Biochemist: The target is a leucine-rich repeat domain-containing protein from Aspergillus.

Target sequence: MGAFDPIGMTKWIKMCPKLEHFHVVLDYSPDLHRGHFDTKAFRLSLLQVKETLKSLRLGFMRTASDKFEFQSAAMVQYDLYDLLGSLKEFSVLQQLSIPHASFTRLKINNSGSFAGVLPRSLEVLEITGVVVGCSTYIVSDLEDLVRYRNHFVPQLRRIVLKIGPMVAQILCAAILRFACEGAGVMFDIQGPDF

Starting minibinder: SALEKKVEEKKESFPADLKEFKEKLKKAKSPKEQPDIYVDVILNDYEEIKEVTDNPREIFELQKELAHKQEPALYKAYFEFLKQ

Predicted starting complex, target first:
């Protein structure tokens, strides 16, 4: 964990040519612009293991705050979450854990479609970093994904939301439980990893 | 219906509600109080919706409609305040 150097990551990944599981938590403050994070270089580094990567967990260690879920939608819409581009090339990726903002950026950057961005091999999707102001967006995003599961992500069997207590109070989880049950997808709500 | 009436009431009151929200942001003593003011709007809307209906689909569609109408303006007001 800590500040992330794309060149160092590229060298590290080259040392692990059959990398199957990659877990990174970025210590990247949106208030700091001095150390530019190159999202294209980050994606290019991951593409080096696109044929072996089975599990990807991406997180952000925001400035320590016990009020993260109270952040407005503005606080989670910074371009720093736009790291991944399409994940379609990750041909064996089975498990994906990303912040809601990164999931939203994937959708927006591909004209609101997940058809070309999530890999067909995906089995488990975990979403973290949901804030109160985004609670309706995450329900809409996941309901749409589940509605088109059989066509775009036919292996998807489990969706996990890791949310704090305030988001849990207002989240319309029944909508997602109903949609997931109809599609044969397990739906879990868990507390945050922090 | 009661649902349509609630939506219309919220649409009619929103300009005044947005003005009140902006005034509360200006009166906040520090930037740390501003997220609480924003969250309070969201929580209050949710509680008002639950006074009208218990149906999960209706609750969600109202939350989404209100968020669609309110979030862009609330977000803009909040974001402009954060830039100060």
């Amino acid at each position: 964990m800590g500040a992330f150097d794309p060149i160092g990551m590229t060298k590290w990944i080259k040392m692990c040519p059959k990398l199957e599981h990659f877990h990174v938590v970025l210590d990247y403050s949106p208030d700091l612009h001095r150390g530019h994070f190159d999202t294209k270089a980050f994606r290019l580094s991951l593409l080096q293991v696109k044929e072996t990567l089975k599990s990807l967990r991406l997180g952000f260690m925001r400035t320590a705050s016990d009020k993260f879920e109270f952040q407005s939608a503005a606080m989670v819409q910074y371009d720093l979450y736009d790291l991944l581009g399409s994940l379609k090339e990750f041909s064996v990726l089975q498990q994906l854990s990303i912040p809601h903002a990164s999931f939203t950026r994937l959708k927006i950057n591909n004209s609101g479609s997940f058809a070309g961005v999530l890999p067909r091999s995906l089995e488990v999707l975990e979403i973290t970093g949901v804030v109160v102001g985004c609670s309706t967006y995450i329900v809409s995003d996941l309901e749409d994904l589940v509605r088109y599961r059989n066509h775009f992500v036919p292996q998807l069997r489990r969706i996990v939301l890791k949310i704090g207590p305030m988001v849990a109070q207002i989240l319309c989880a029944a909508i997602l439980r109903f949609a997931c049950e109809g599609a044969g997808v397990m739906f879990d709500i868990q507390g945050p990893d922090f | 219906s009661a649902l349509e009436k609630k939506v219309e009431e919220k649409k009619e009151s929103f300009p005044a509600d947005l003005k009140e929200f902006k005034e509360k942001l200006k009166k906040a003593k520090s930037p740390k109080e501003q997220p609480d003011i924003y969250v309070d709007v969201i929580l209050n809307d949710y509680e008002e919706i639950k006074e009208v209906t218990d149906n999960p689909r209706e609750i969600f569609e109202l939350q989404k409609e209100l968020a669609h109408k309110q979030e862009p303006a609330l977000y803009k007001a909040y974001f402009e305040f954060l830039k100060q």

Structural biologist: Every complex here is a computed model, and every binding outcome is predicted rather than measured.

Biochemist: What does Pro56Trp/Tyr78Lys do to the binder in the first round?

Structural biologist: The predicted effect is strongly negative. Binder Pro56, in helix 3, originally rests against target Ala174, while binder Tyr78 has no steady partner. Tryptophan may be too bulky at 56, but the variant cannot be placed reliably, and either substitution could be responsible.

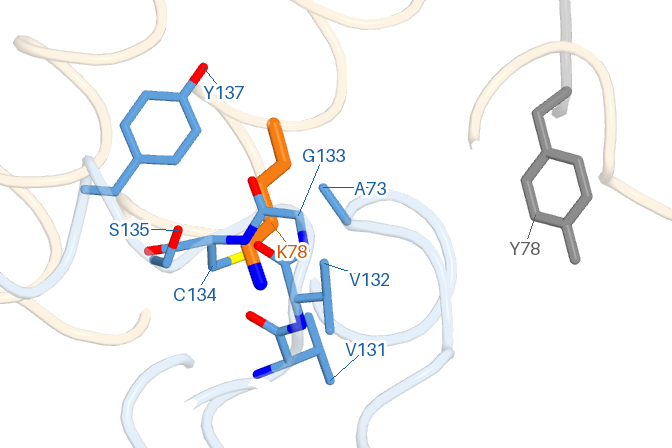
Tyr78Lys overlaid on the earlier pose near target Val132, Gly133 and Tyr137, with the old side chain gray, the new one orange and target residues blue. Dashes in these pictures mark polar contacts in a single prediction; the discussion ignores those that don't recur across predictions.

Biochemist: Back on the starting design, what about Leu43Tyr/Phe60Tyr?

Structural biologist: That is predicted to be severely damaging. Binder Leu43, in helix 2, normally meets target Ile170, and binder Phe60 nestles among target Thr136, Val139, Ser140, Cys172 and Ile175. With the tyrosines, no convincing arrangement emerges. These largely nonpolar sites may accommodate extra bulk and hydroxyl groups poorly.

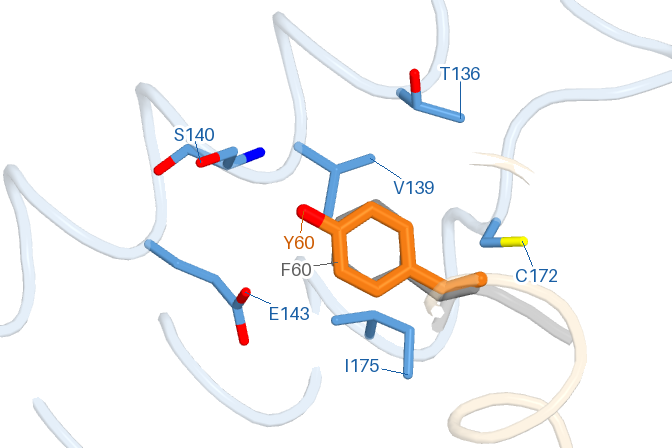
Phe60Tyr among target Thr136, Val139, Cys172 and Ile175.

Biochemist: How does Pro35Asp/Tyr46Leu fare?

Structural biologist: The predicted effect is strongly positive, making this the best design so far. Binder Asp35 keeps proline's contact with target Phe70, reaches target Met166 and forms a salt bridge with target Lys67. Binder Leu46 only grazes target Ile170, where tyrosine sat firmly.

Elsewhere, binder Tyr38 gains target Phe70 and Val132, and binder Tyr75 hydrogen-bonds to the Phe70 backbone, although binder Pro56 leaves target Ala174. The charge pair plausibly helps, as might removing a proline from helix 2, but neither substitution is tested alone.

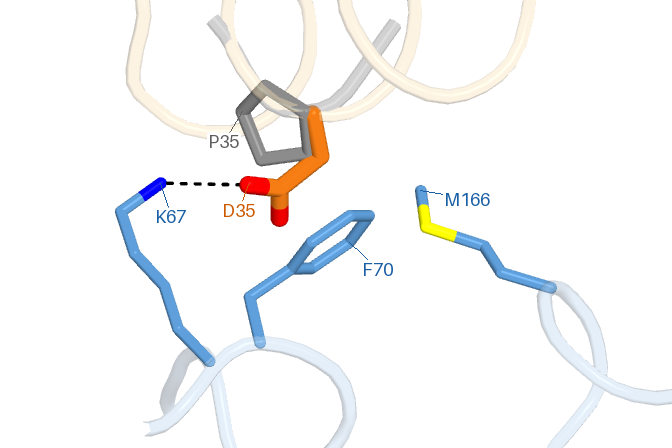
Pro35Asp beside target Lys67, Phe70 and Met166, with the old binder overlaid on the new pose.

Biochemist: Carrying both forward, what happens with Leu46Gln/Glu71Leu?

Structural biologist: It is predicted to be damaging. Binder Gln46 gains a hydrogen bond to the backbone of target Ile170, but position 71 loosens against target Gly133, and binder Tyr75 loses its hold on target Phe70. The new bond apparently cannot offset those losses.

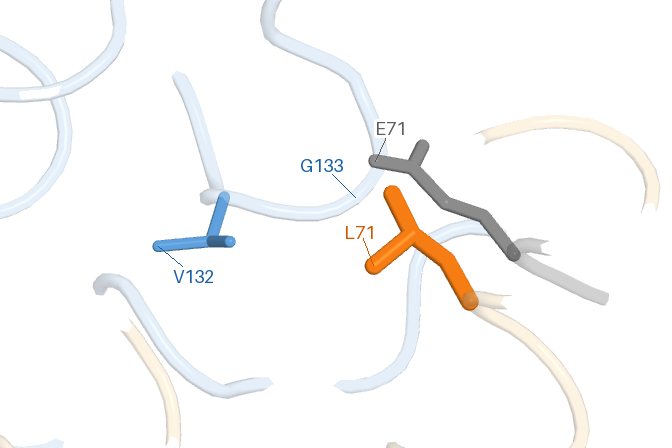
Glu71Leu near target Val132 and Gly133.

Biochemist: And Gln63Leu/Ala67His, both in helix 3?

Structural biologist: The predicted effect is negative. Binder Leu63 still meets target Thr136, but cannot reproduce glutamine's hydrogen bond to the target Ile170 backbone. Binder His67, like alanine, only brushes Thr136, adding a faint contact with target Tyr137. The binder shifts, gaining some packing but losing the salt bridge to target Lys67, so missing polar interactions may explain the decline.

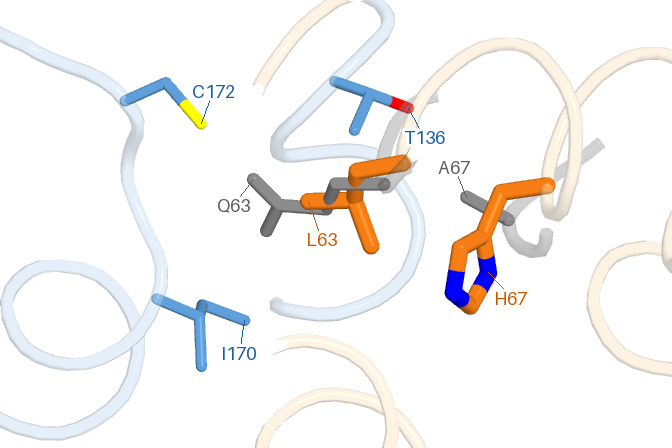
Gln63Leu/Ala67His with target Thr136, Ile170 and Cys172.

Biochemist: What comes of Lys50Glu/Glu71Asp?

Structural biologist: This pair is predicted to be damaging. Binder position 50 has no stable contact either way, while the shorter Asp71 no longer reaches target Gly133. The binder also moves, regaining target Ala174 but breaking the Lys67 bridge and separating its own Tyr38 from target Phe70 and Val132, which probably costs more.

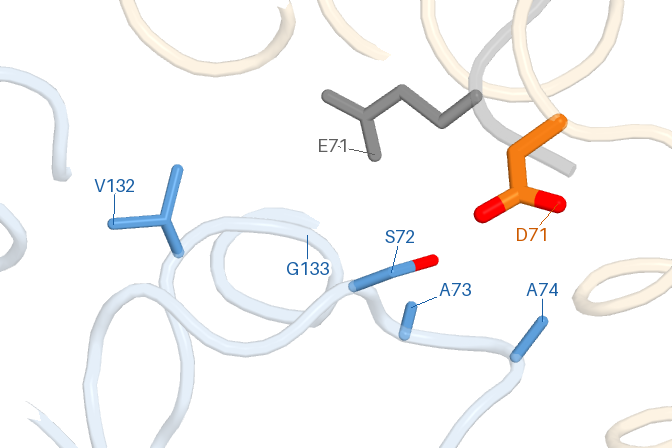
Glu71Asp near target Ala73, Val132 and Gly133.

Biochemist: How about Asp35Lys/Leu66Arg?

Structural biologist: This round has a negative predicted effect. Binder Lys35 retains target Phe70 but loses Met166, and its positive charge cannot pair with target Lys67. Binder position 66 stays out of contact, while Leu43 trades target Ile170 for Met166 and Gln169. The charge reversal is a plausible cause, though it is not isolated.

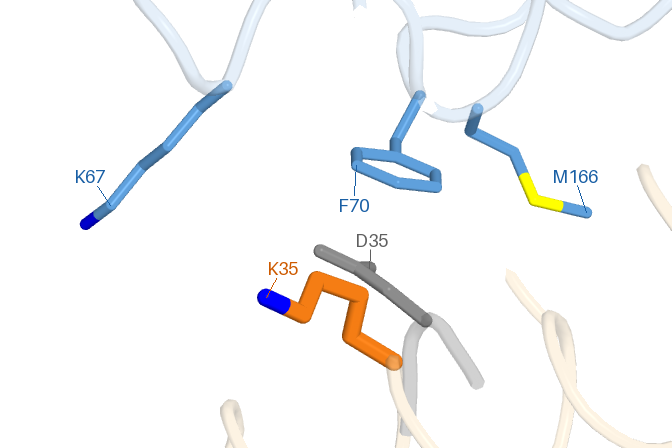
Asp35Lys beside target Lys67, Phe70 and Met166.

Biochemist: What do the leucines in Asp35Leu/Phe60Leu do?

Structural biologist: They are predicted to be highly damaging, and the binder's placement becomes uncertain. Leucine at 35 cannot form the salt bridge with target Lys67, and at 60 it probably fills less of the space among target Val139, Cys172 and Ile175 than the aromatic ring does.

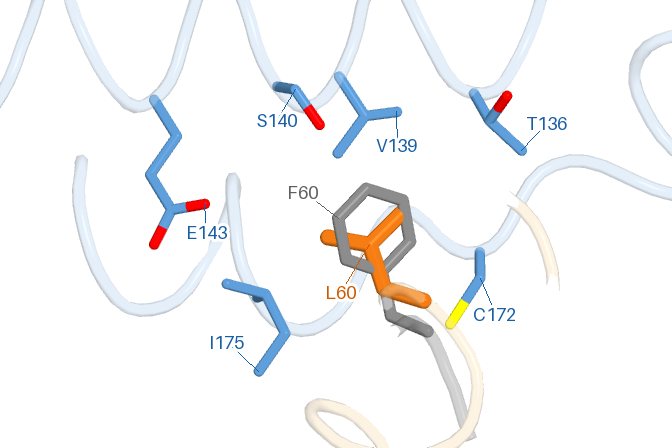
Phe60Leu among target Thr136, Val139, Cys172 and Ile175.

Biochemist: What is the outcome for Leu43Glu/Gln63Phe?

Structural biologist: A large negative effect is predicted, with no dependable model of the complex. Both original binder residues engage target Ile170, Leu43 through packing and Gln63 through a hydrogen bond to its backbone. Glutamate would put a charge beside that nonpolar side chain, and phenylalanine would forfeit the bond.

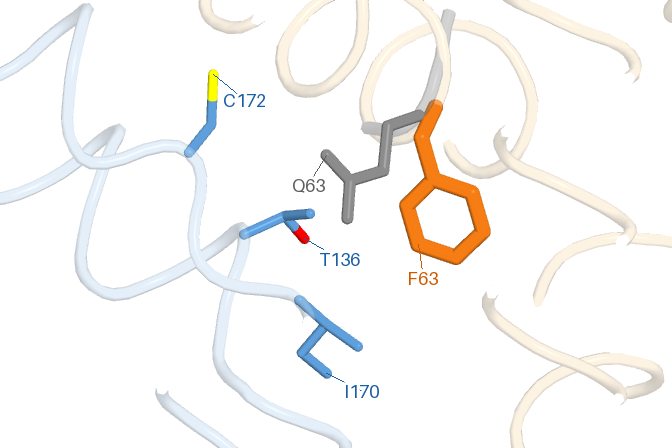
Gln63Phe overlaid on the earlier pose near target Thr136, Ile170 and Cys172.

Biochemist: And Asp35Tyr/Arg57Glu?

Structural biologist: That is predicted to be very damaging. Binder Asp35 and Arg57 normally pair with target Lys67 and Glu143, respectively. The new contacts cannot be assigned, but both salt bridges would disappear, and binder Glu57 could repel Glu143.

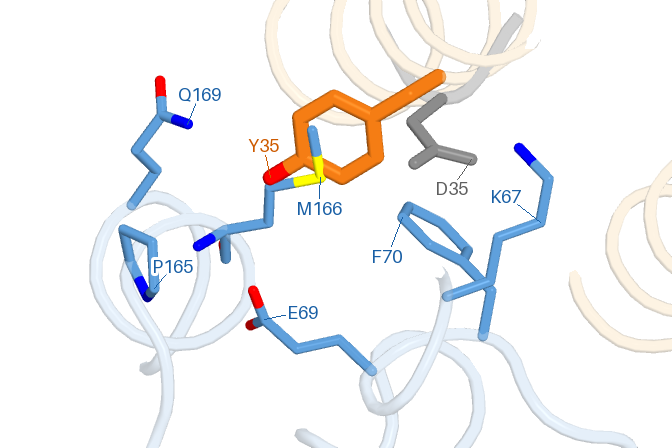
Asp35Tyr overlaid on the earlier pose near target Lys67, Phe70 and Met166.

Biochemist: Where does Val39Leu/His68Phe land?

Structural biologist: Its predicted effect is negative. Binder Leu39 adds target Val132 to valine's partners, Phe70 and Met166, while binder Phe68 loses histidine's light touch on target Tyr137. The Lys67 bridge also goes, along with binder Tyr38's packing and Tyr75's hydrogen bond at target Phe70, perhaps outweighing the gain.

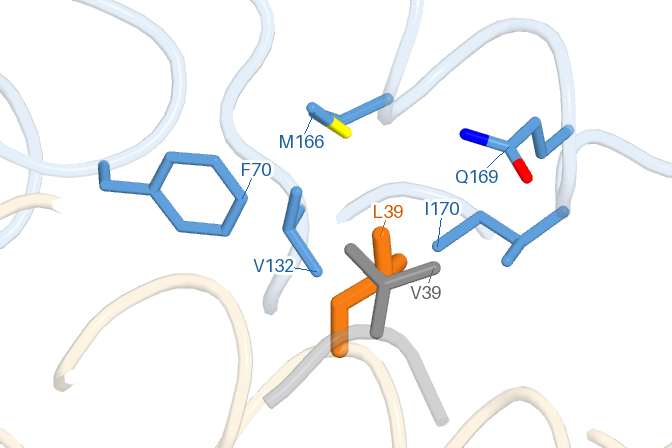
Val39Leu facing target Phe70, Val132 and Met166.

Biochemist: What about replacing two prolines, with Pro31Leu/Pro56Asp?

Structural biologist: The change is predicted to be strongly damaging. Binder position 31 loses its backbone hydrogen bond with target Lys67. Binder Asp56 lies against target Ala174, whereas proline skims Cys172 and Ile175. The binder also shifts, and its Phe79 leaves target Met75. A carboxylate may be poorly suited to the nonpolar surface around Ala174.

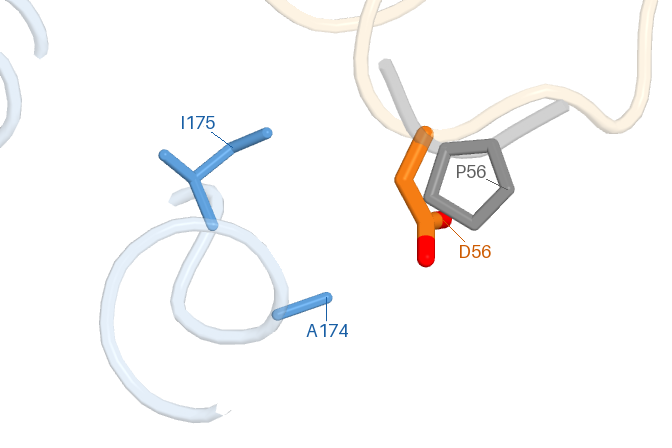
Pro56Asp beside target Ala174 and Ile175.

Biochemist: How does His68Trp/Leu82His compare?

Structural biologist: The predicted effect is negative. Binder Trp68 engages target Tyr137 as weakly as histidine does, and position 82 loses a marginal contact with target Lys67. Those local changes explain little; the separation of binder Tyr38 and Tyr75 from target Phe70 may matter more.

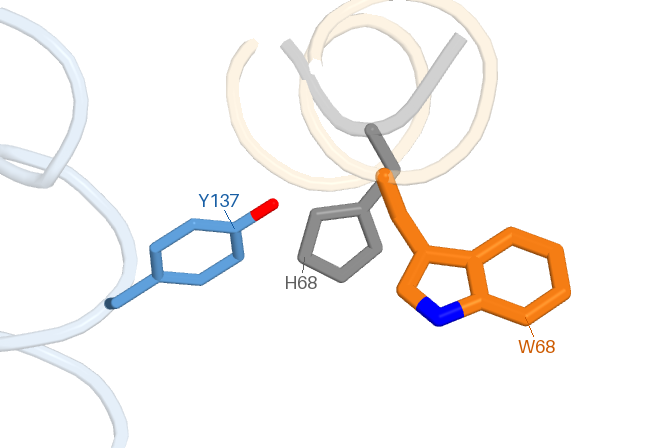
His68Trp near target Tyr137.

Biochemist: What happens with Gln34Trp/Asp35Trp?

Structural biologist: The pair is predicted to be severely damaging, leaving no trustworthy binding geometry. Beforehand, binder Gln34 lightly touches target Lys67 and Asp35 pairs with its charge. Adjacent tryptophans would remove that pairing and might crowd the site.

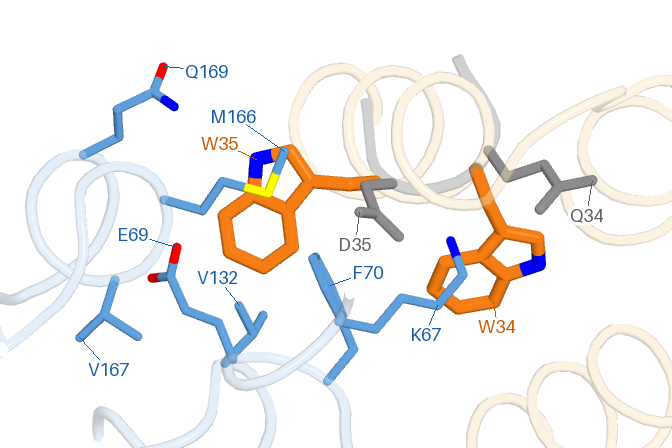
Gln34Trp/Asp35Trp overlaid on the earlier pose near target Lys67, Phe70 and Met166.

Biochemist: And Val39Phe/Leu62Ala?

Structural biologist: This is predicted to be advantageous and becomes the best design so far. Binder Phe39 keeps target Phe70 and Met166 and extends to Val132, Gln169 and Ile170. Binder position 62 has no steady contact before or after. Binder Leu46 and Pro56 settle against target Ile170 and Ala174, respectively, while binder Leu43 loosens from Ile170 and Tyr75 releases Phe70. The ring probably covers this mostly hydrophobic patch more fully, though Leu62Ala could contribute indirectly.

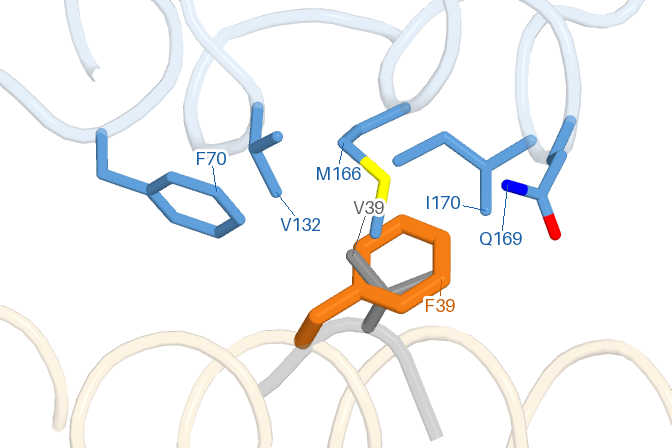
Val39Phe among target Phe70, Val132, Met166, Gln169 and Ile170.

Biochemist: With those retained, what does Leu43Ser/Phe60Leu do?

Structural biologist: The predicted effect is strongly negative. Binder position 43 remains marginal against target Ile170, while Leu60 keeps target Thr136, Val139 and Ile175 but loses Ser140 and Cys172. Although binder Lys64 gains a hydrogen bond to Ser140, the bridge to target Lys67 breaks, and binder Arg57 approaches the like charge of target Arg147. Leucine may again underfill the site at 60.

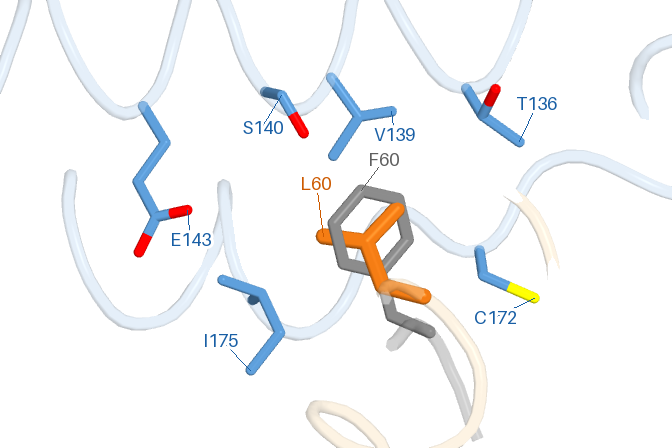
Phe60Leu with target Val139, Ser140, Cys172 and Ile175.

Biochemist: Which design is best overall?

Structural biologist: The one carrying Pro35Asp/Val39Phe/Tyr46Leu/Leu62Ala. Its predicted advantage over the start is large, and its interface is modeled with confidence.

Final sequence: SALEKKVEEKKESFPADLKEFKEKLKKAKSPKEQDDIYFDVILNDLEEIKEVTDNPREIFEAQKELAHKQEPALYKAYFEFLKQ

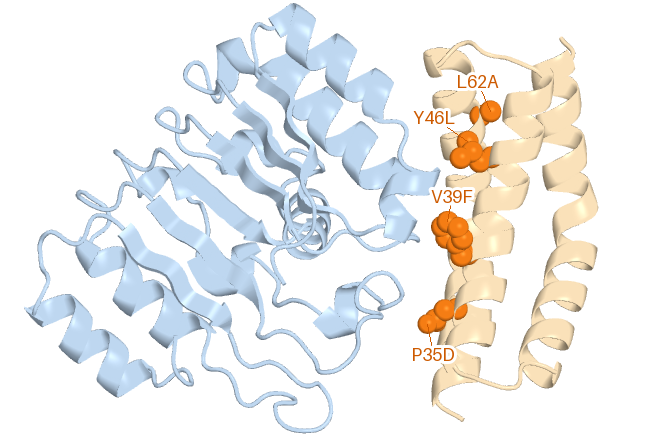
The final complex, with the target pale blue, the binder pale orange and side chains differing from the start as orange spheres.

Biochemist: So what does this target want from a binder?

Structural biologist: On binder helix 2, the predictions favor aspartate at 35 opposite target Lys67, and phenylalanine at 39 across target Phe70, Val132, Met166 and Ile170, supported by binder Tyr38, Ile42 and Leu46. On helix 3, they favor Pro56 against target Ala174, Arg57 paired with target Glu143, Phe60 among target Val139, Cys172 and Ile175, and Gln63 hydrogen-bonded to the target Ile170 backbone.

They disfavor losing either salt bridge, shrinking or hydroxylating binder Phe60, making position 63 nonpolar, or putting acidic side chains at 43 or 56. Because the substitutions come in pairs, each single-position preference remains an inference.